Client: My nanobody covers a helical face, a strand and nearby loops of a DUF2203 domain-containing protein from Pyrobaculum.

The target is: MRLFTLKEANEIIKELRPLLLPVVQTARRWDSLTPQEMEEMERQAEWLLKAAAEMGFIIRDFVNGIVDFPAVTKNGEFVYLCWKVDEPEVMFYHGPEGFRGRRRINPELFQ

The starting binder is: QVQLVESGGGLVRPGGSLRLSCAASGSTSRLGNAGWYRQAPGKQRELVARILSIGMKLYADSVKGRFTISRDNAKNAVYLQMNSLKPEDTAVYYCNADFPDNVSVEYWGQGTQVTVSS

This is the structural model for those sequences.
């Protein structure tokens, strides 16, 4: 399992945002898509999921554009750096409590 | 406590069919994203199929055209219909799912054995 630094996660989201945001916007209107639009969105989503798995980060949700990066704090605690596609940078993290319980990143905990 | 329980595994001859079921218990919420993974002895766990909360379905290339994932929201259950089974489909099959209100928390079932043998 790959672990990401905050810097690596922020570098990745610069490239990821322009690819993920259109898919998220399309997914929100799933019920109104034509068959051709649906097929195109499915290709894009499948490609993104495969790319994320290969790189070691997780796209949790296409409706809200939630992405988790496995990481470890300076104290050795395993966590996820957490990004939502409409956020300007990676600003939050969470442990087992998940996205709903995410906390703002403290510079003392991460490099 | 949320539990995912798989059923429907067993022994089948090549060319046969099985239907796996995964039901969620201990939750008042419907399942969000769900899927099936499998692991053969000495191999890494691999994705077989997923059904996203919006209804989009994804399949591993090795099972496309043979396997179908579906869900029943009333029963809060997910199914994998496996047709034209091959010996290479032999593995322990695991259900995986999340819930829409907290998609970062993944749940896994205990696994069900599928054996395809002459």
């Amino acid at each position: 399992m790959r672990l990401f630094t905050l810097k690596e996660a922020n570098e990745i989201i610069k490239e990821l945002r322009p690819l993920l945001l259109p898919v998220v916007q399309t997914a929100r209107r799933w019920d109104s898509l034509t068959p051709q639009e649906m097929e195109e969105m499915e290709r894009q989503a499948e490609w993104l999921l495969k790319a994320a798995a290969e790189m070691g980060f997780i796209i949790r949700d296409f409706v809200n554009g939630i992405v988790d990066f496995p990481a470890v704090t300076k104290n050795g605690e395993f966590v996820y750096l957490c990004w939502k596609v409409d956020e300007p940078e990676v600003m939050f993290y969470h442990g087992p409590e998940g996205f709903r319980g995410r906390r703002r990143i403290n510079p003392e905990l991460f490099q | 406590q949320v539990q995912l329980v798989e059923s429907g595994g067993g022994l089948v001859r090549p060319g046969g069919s099985l239907r796996l079921s995964c039901a969620a218990s201990g939750s008042t919420s419907r399942l969000g994203n769900a899927g099936w993974y499998r692991q053969a002895p000495g191999k890494q766990r691999e994705l077989v199929a997923r059904i996203l909360s919006i209804g989009m379905k994804l399949y591993a290339d090795s099972v496309k055209g043979r396997f179908t994932i579906s869900r029943d929201n009333a029963k809060n259950a997910v199914y994998l219909q496996m047709n034209s089974l091959k010996p290479e489909d032999t593995a322990v099959y695991y259900c995986n799912a999340d819930f829409p209100d907290n998609v970062s928390v993944e749940y896994w079932g205990q696994g069900t054995q599928v054996t395809v043998s002459s």

Consultant: CDR2 lies against the helices, while CDR3 covers the target's R60 strand and the loop from E97 to R100. Numbering is sequential along each chain, not an antibody scheme. All structures and binding effects here are computed rather than measured, and may be mistaken. Each mutant is compared with the parent, the best design so far.

Client: Is I to Y at position 54, with M to F at 56, predicted to strengthen or weaken binding?

Consultant: Predicted to weaken it. In the parent's CDR2, I54 rests on target W30 and M41, and M56 on target E42 and A45. The mutant cannot be placed reliably, so crowding by the two rings is only a guess.

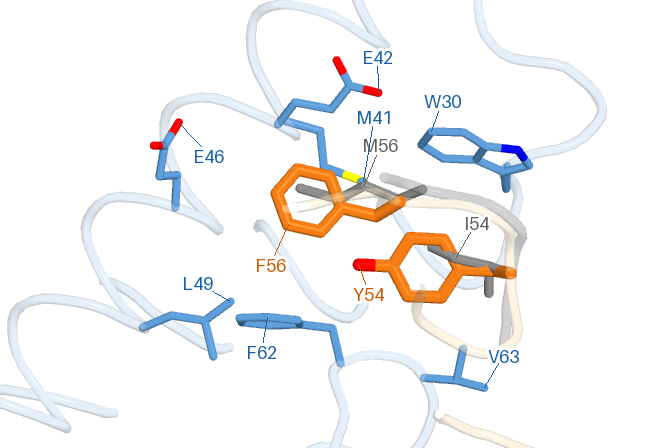
I to Y at 54 and M to F at 56 near target W30, M41 and E42, with old side chains gray, new ones orange and target residues blue. Only one of the repeated predictions is pictured each time, with dashes for its possible hydrogen bonds; only those that persist from model to model count as bonds in the text.

Client: Is N to D at position 102 a favourable change?

Consultant: Yes, it is predicted to be favourable, and becomes the parent. This CDR3 residue keeps its hydrogen bonds to the backbone of target F99 and R100 but drops the one to E97, and binder S104 loses its bond to target H94. A negative charge may suit the neighbourhood of target R100.

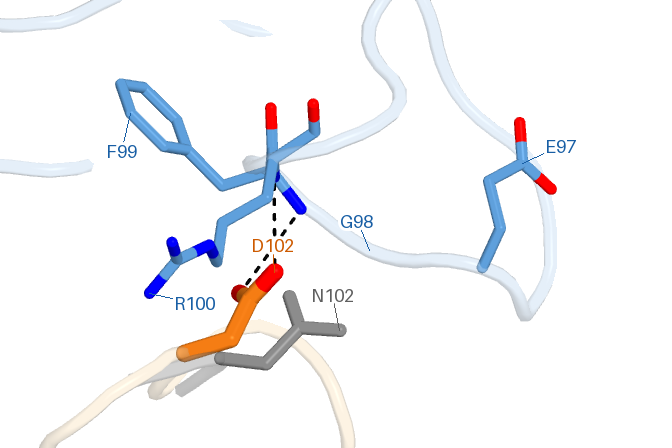
N to D at 102 beside target E97 to R100.

Client: Would you expect L to S at position 58, with D to H at 101, to destabilise the complex?

Consultant: Yes, it is likely destabilised. Binder L58 lies against target E46 and L49, whereas serine only grazes E46. Binder H101 gains a backbone hydrogen bond to target R100. Lost nonpolar packing may outweigh that, though neither substitution is tested alone.

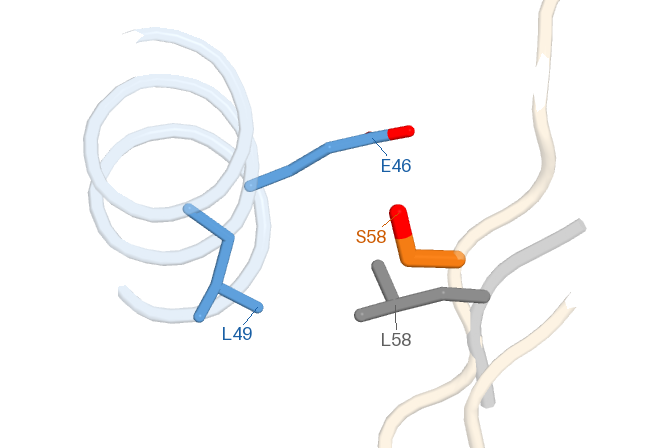
L to S at 58 beside target E46 and L49.

Client: Would M to E at position 56, with V to D at 103, hurt the binder's grip?

Consultant: Yes, predicted binding is far weaker, and no dependable pose emerges. Binder M56 sits against target E42, A45 and E46, and binder V103 against target R60 and D61. Both substitutions put an acid near target acids, so repulsion is plausible.

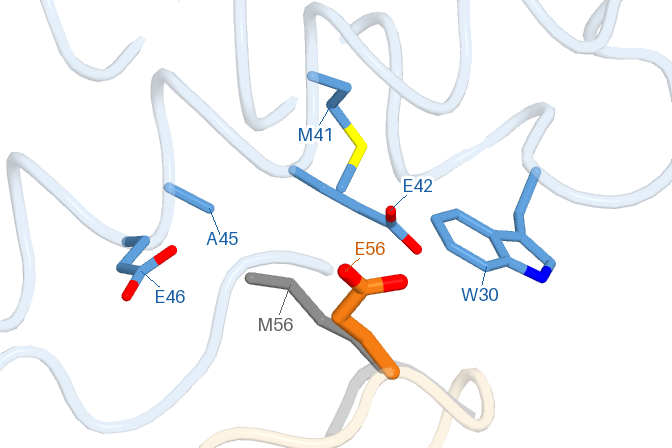
M to E at 56, laid onto the parent's pose near target E42, A45 and E46.

Client: Is V to I at position 105 something I'd regret ordering?

Consultant: Not really; predicted binding is about unchanged, and the parent stays. Valine skims target P96, E97 and G98. Isoleucine settles more fully on the last two, but binder N33 loses its hydrogen bond to the target's R60 backbone, perhaps cancelling the gain.

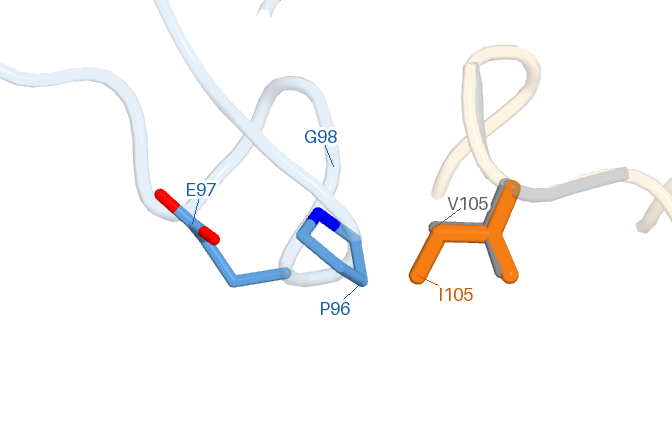
V to I at 105 beside target P96, E97 and G98.

Client: Before I order S to G at position 53, S to M at 104 and V to S at 105 together, do they hurt binding?

Consultant: Yes, predicted binding suffers badly, with no trustworthy pose. Binder S53 and V105 make only glancing contacts, but S104 hydrogen-bonds to target D68 and nestles against G98 and F99. Methionine is larger and lacks that hydroxyl, which makes it a suspect, though any of the three could contribute.

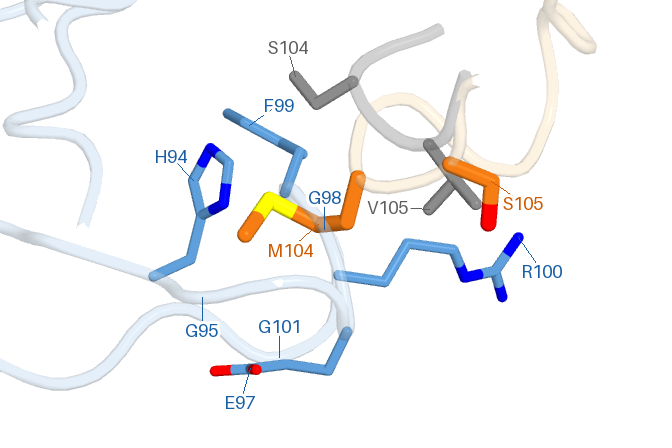
S to M at 104 and V to S at 105, laid onto the parent's pose near target E97, G98 and F99.

Client: Do S to E at position 53, D to S at 98 and D to E at 101 together strengthen or weaken binding?

Consultant: They are predicted to strengthen it, and all three carry forward. Binder E101 makes a backbone hydrogen bond to target R100, which aspartate hardly reaches. Binder positions 53 and 98 lose faint contacts with target V63 and R60, while binder V103 gains packing on target I66, and binder E106 on R60. No single substitution can take the credit.

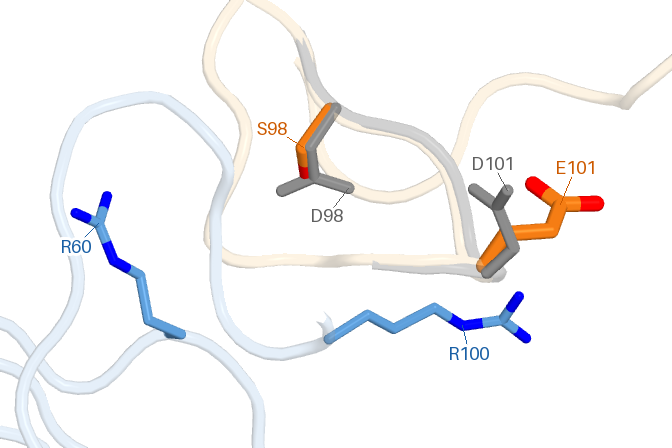
D to E at 101 and D to S at 98 with target R60 and R100.

Client: Is V to W at position 105 favourable?

Consultant: No, it is predicted to be unfavourable. Tryptophan leans on target E97, where valine brushes P96 through G98, and binder R50 gains hydrogen bonds to the backbone of target I59 and R60. These contacts don't explain the decline.

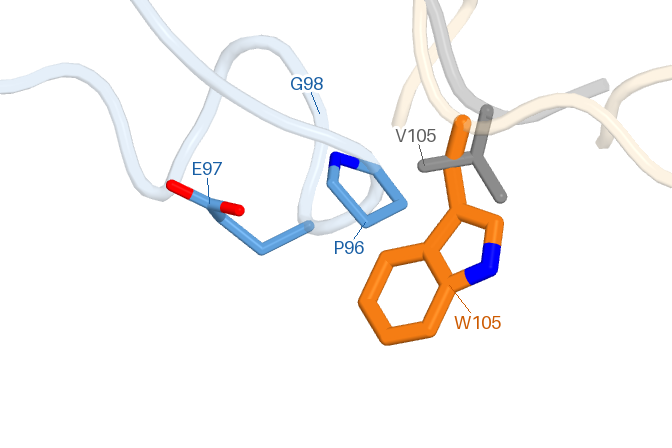
V to W at 105 beside target P96, E97 and G98.

Client: Would D to E at position 102 destabilise the complex?

Consultant: Yes, that is the prediction. Glutamate keeps the bonds to the backbone of target F99 and R100, but binder E106 stops packing against target R60. The extra methylene may shift CDR3 out of its best fit.

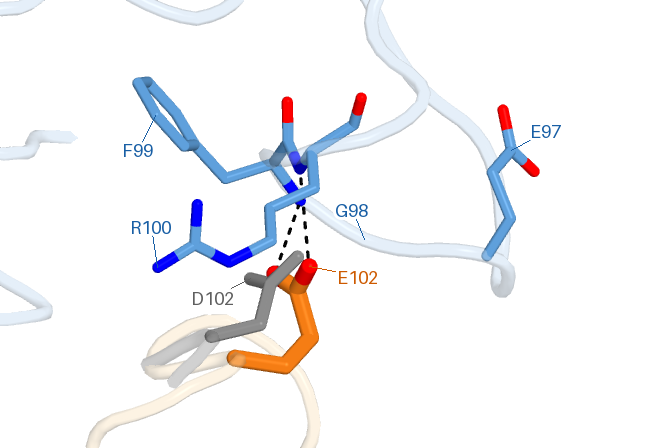
D to E at 102 beside target G98, F99 and R100.

Client: Would G to N at position 32 hurt the grip?

Consultant: No, it is expected to improve it, and this becomes the parent. Glycine has no stable contact, whereas asparagine reaches from CDR1 to hydrogen-bond with target D61. Binder E53 now meets D61 too, despite their like charges, and bonds to the target's F62 backbone. These gains seem to outweigh binder I54 leaving target W30 and binder M56 leaving target A45.

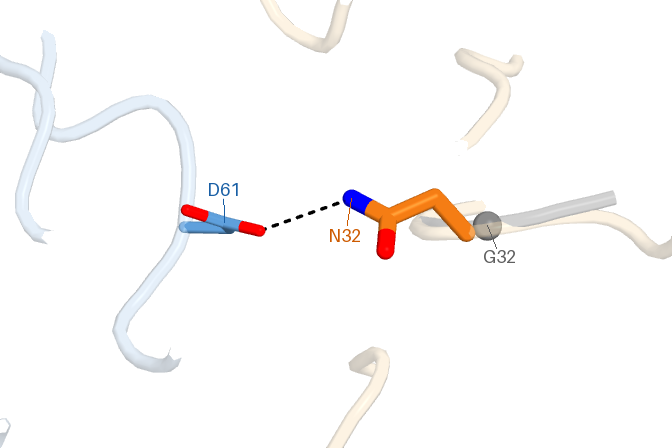
G to N at 32 beside target D61.

Client: Would I regret ordering D to Q at position 102?

Consultant: Probably; predicted binding gets much worse. Glutamine keeps both bonds to the target backbone and adds one to E97, but no longer packs against F99. Taken with asparagine and glutamate, this suggests the position prefers a side chain both short and negative, and glutamine is neither.

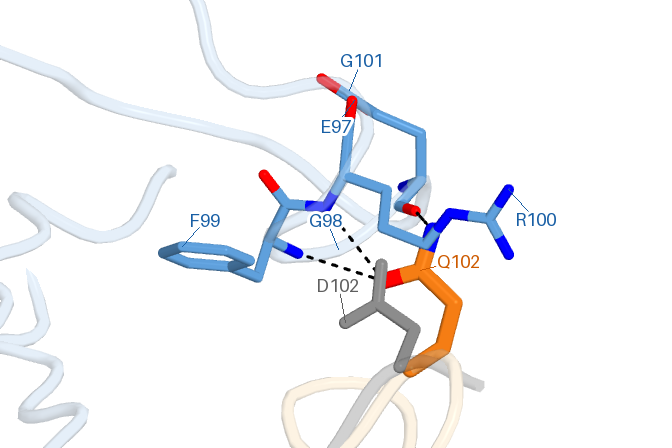
D to Q at 102 beside target E97 to G101.

Client: Before M to R at position 56, D to T at 102 and E to W at 106 go on the order sheet, does that mutant hurt binding?

Consultant: Yes, modelled binding suffers greatly, and the pose is uncertain. The binder gives up the methionine against target E42 and E46, the aspartate at target F99 and R100, and the glutamate salt-bridged to target R60. Their separate costs are unknown.

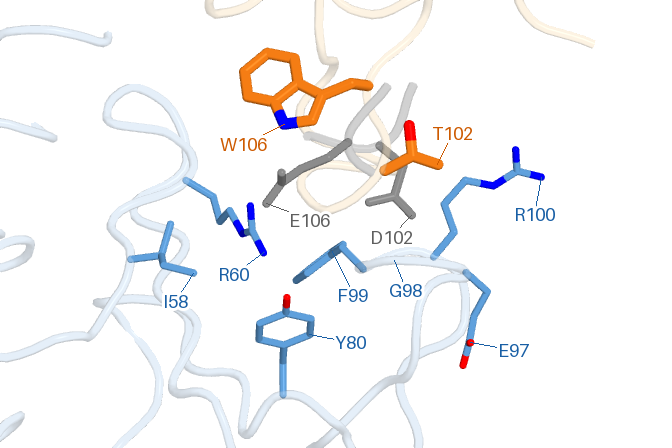
D to T at 102 and E to W at 106 near target R60, F99 and R100.

Client: Is E to R at position 53, with L to F at 58 and V to A at 103, predicted to strengthen or weaken binding?

Consultant: Predicted to weaken it sharply. Binder E53 contacts target D61 and bonds to the F62 and V63 backbone; arginine holds none of this, and binder N32 loses D61. Alanine falls short of target I66, while phenylalanine adds target L49 to its E46 contact.

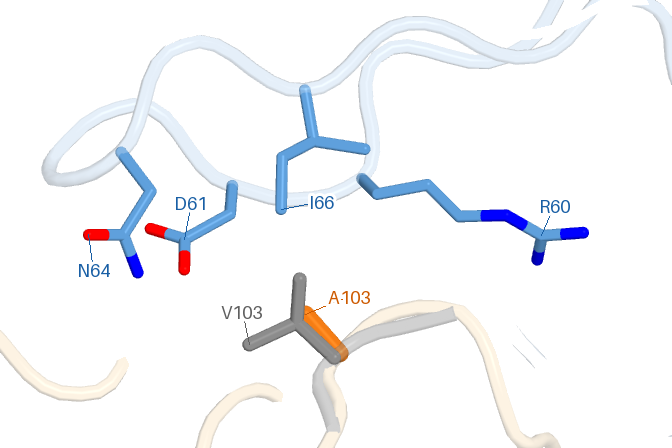
V to A at 103 beside target R60, D61 and I66.

Client: Is E to R at position 53 favourable on its own?

Consultant: No, it is predicted to be strongly unfavourable, even without the other two substitutions. Arginine only grazes target V63, and the backbone bonds and binder N32's bond to target D61 vanish again. Opposite charge near D61 looks attractive, but glutamate probably accepts hydrogen bonds from the backbone, which arginine's side chain cannot do.

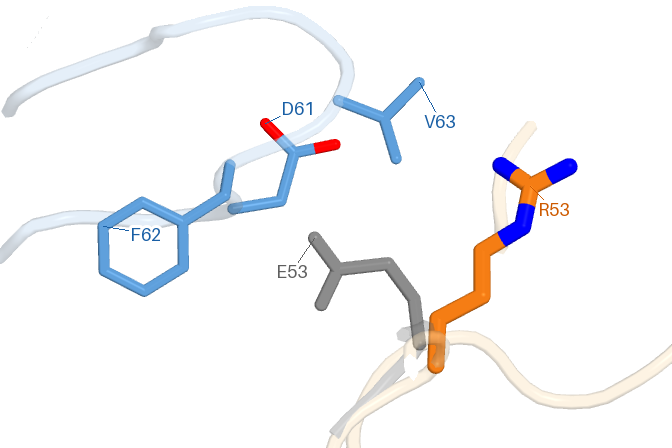
E to R at 53 beside target D61, F62 and V63.

Client: Would you expect M to F at position 56, alone, to destabilise the complex?

Consultant: Yes, it is likely destabilised. The ring trades target E46 for A45, and binder E53 loses its packing on target D61 and its bond to F62. There are gains, including a salt bridge from binder K64 to target E46, but flexible methionine may let CDR2 sit better.

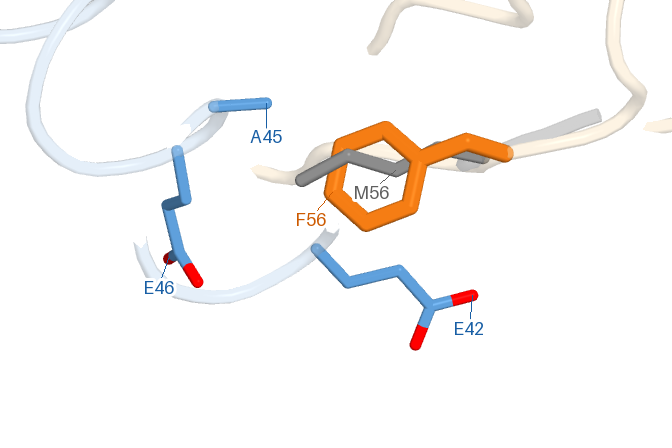
M to F at 56 beside target E42, A45 and E46.

Client: Would N to S at position 33, with L to T at 52, hurt the grip?

Consultant: No, the predicted grip improves, and both are kept. Serine gives up asparagine's bond to the target's R60 backbone, and threonine touches target L49 where leucine touches F62. Binder R50 now bonds to the backbone of target I59 and R60, perhaps because smaller neighbours leave room. Binder I54 trades target M41 for W30, while binder N32 and L58 lose target D61 and E46 respectively. The two substitutions' effects cannot be separated.

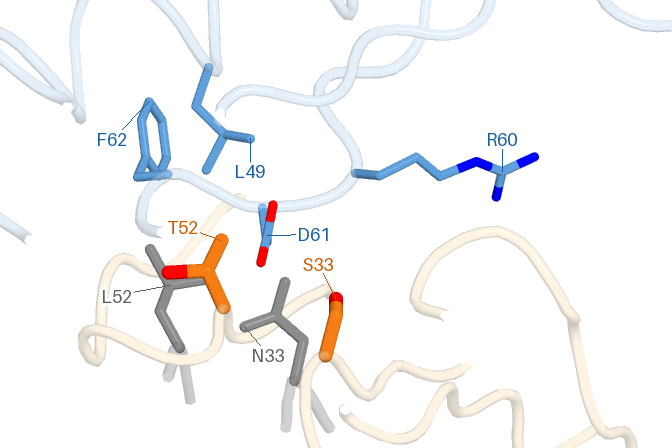
L to T at 52 and N to S at 33 near target L49, R60 and F62.

Client: Which design comes out best overall?

Consultant: That last mutant, predicted to bind far better than the start, with a confidently modelled interface: QVQLVESGGGLVRPGGSLRLSCAASGSTSRLNSAGWYRQAPGKQRELVARITEIGMKLYADSVKGRFTISRDNAKNAVYLQMNSLKPEDTAVYYCNASFPEDVSVEYWGQGTQVTVSS

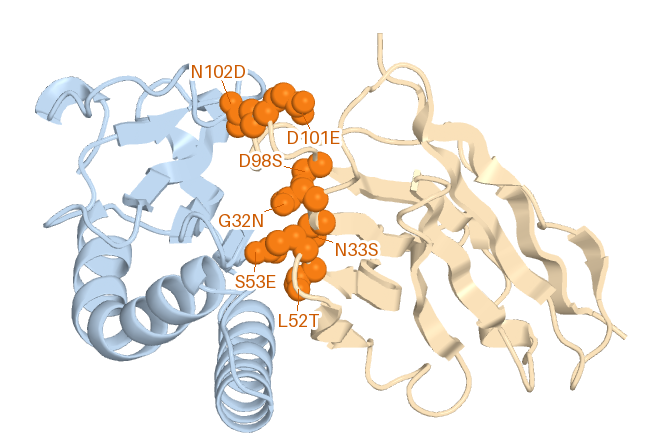
The final complex, target pale blue and binder pale orange, with side chains that differ from the start as orange spheres.

Client: So what does this target want from a binder?

Consultant: In CDR3, the predictions favour a short acid at 102 against the target's F99 and R100 backbone. They retain valine at 103 on target I66, serine at 104 bonded to target D68, and glutamate at 106 paired with target R60, although those three are only changed in combinations.

In CDR2, they favour glutamate at 53 for the target's F62 and V63 backbone, and nonaromatic, hydrophobic side chains at 54, 56 and 58 along the helical face. The small polar pair at 33 and 52 is also favoured, with binder R50 reaching the target strand.

They argue against longer or neutral residues at 102, arginine at 53, phenylalanine at 56, tryptophan at 105, and acids at 56 and 103 together. Check a residue's hydrogen bonds before reversing an apparently mismatched charge.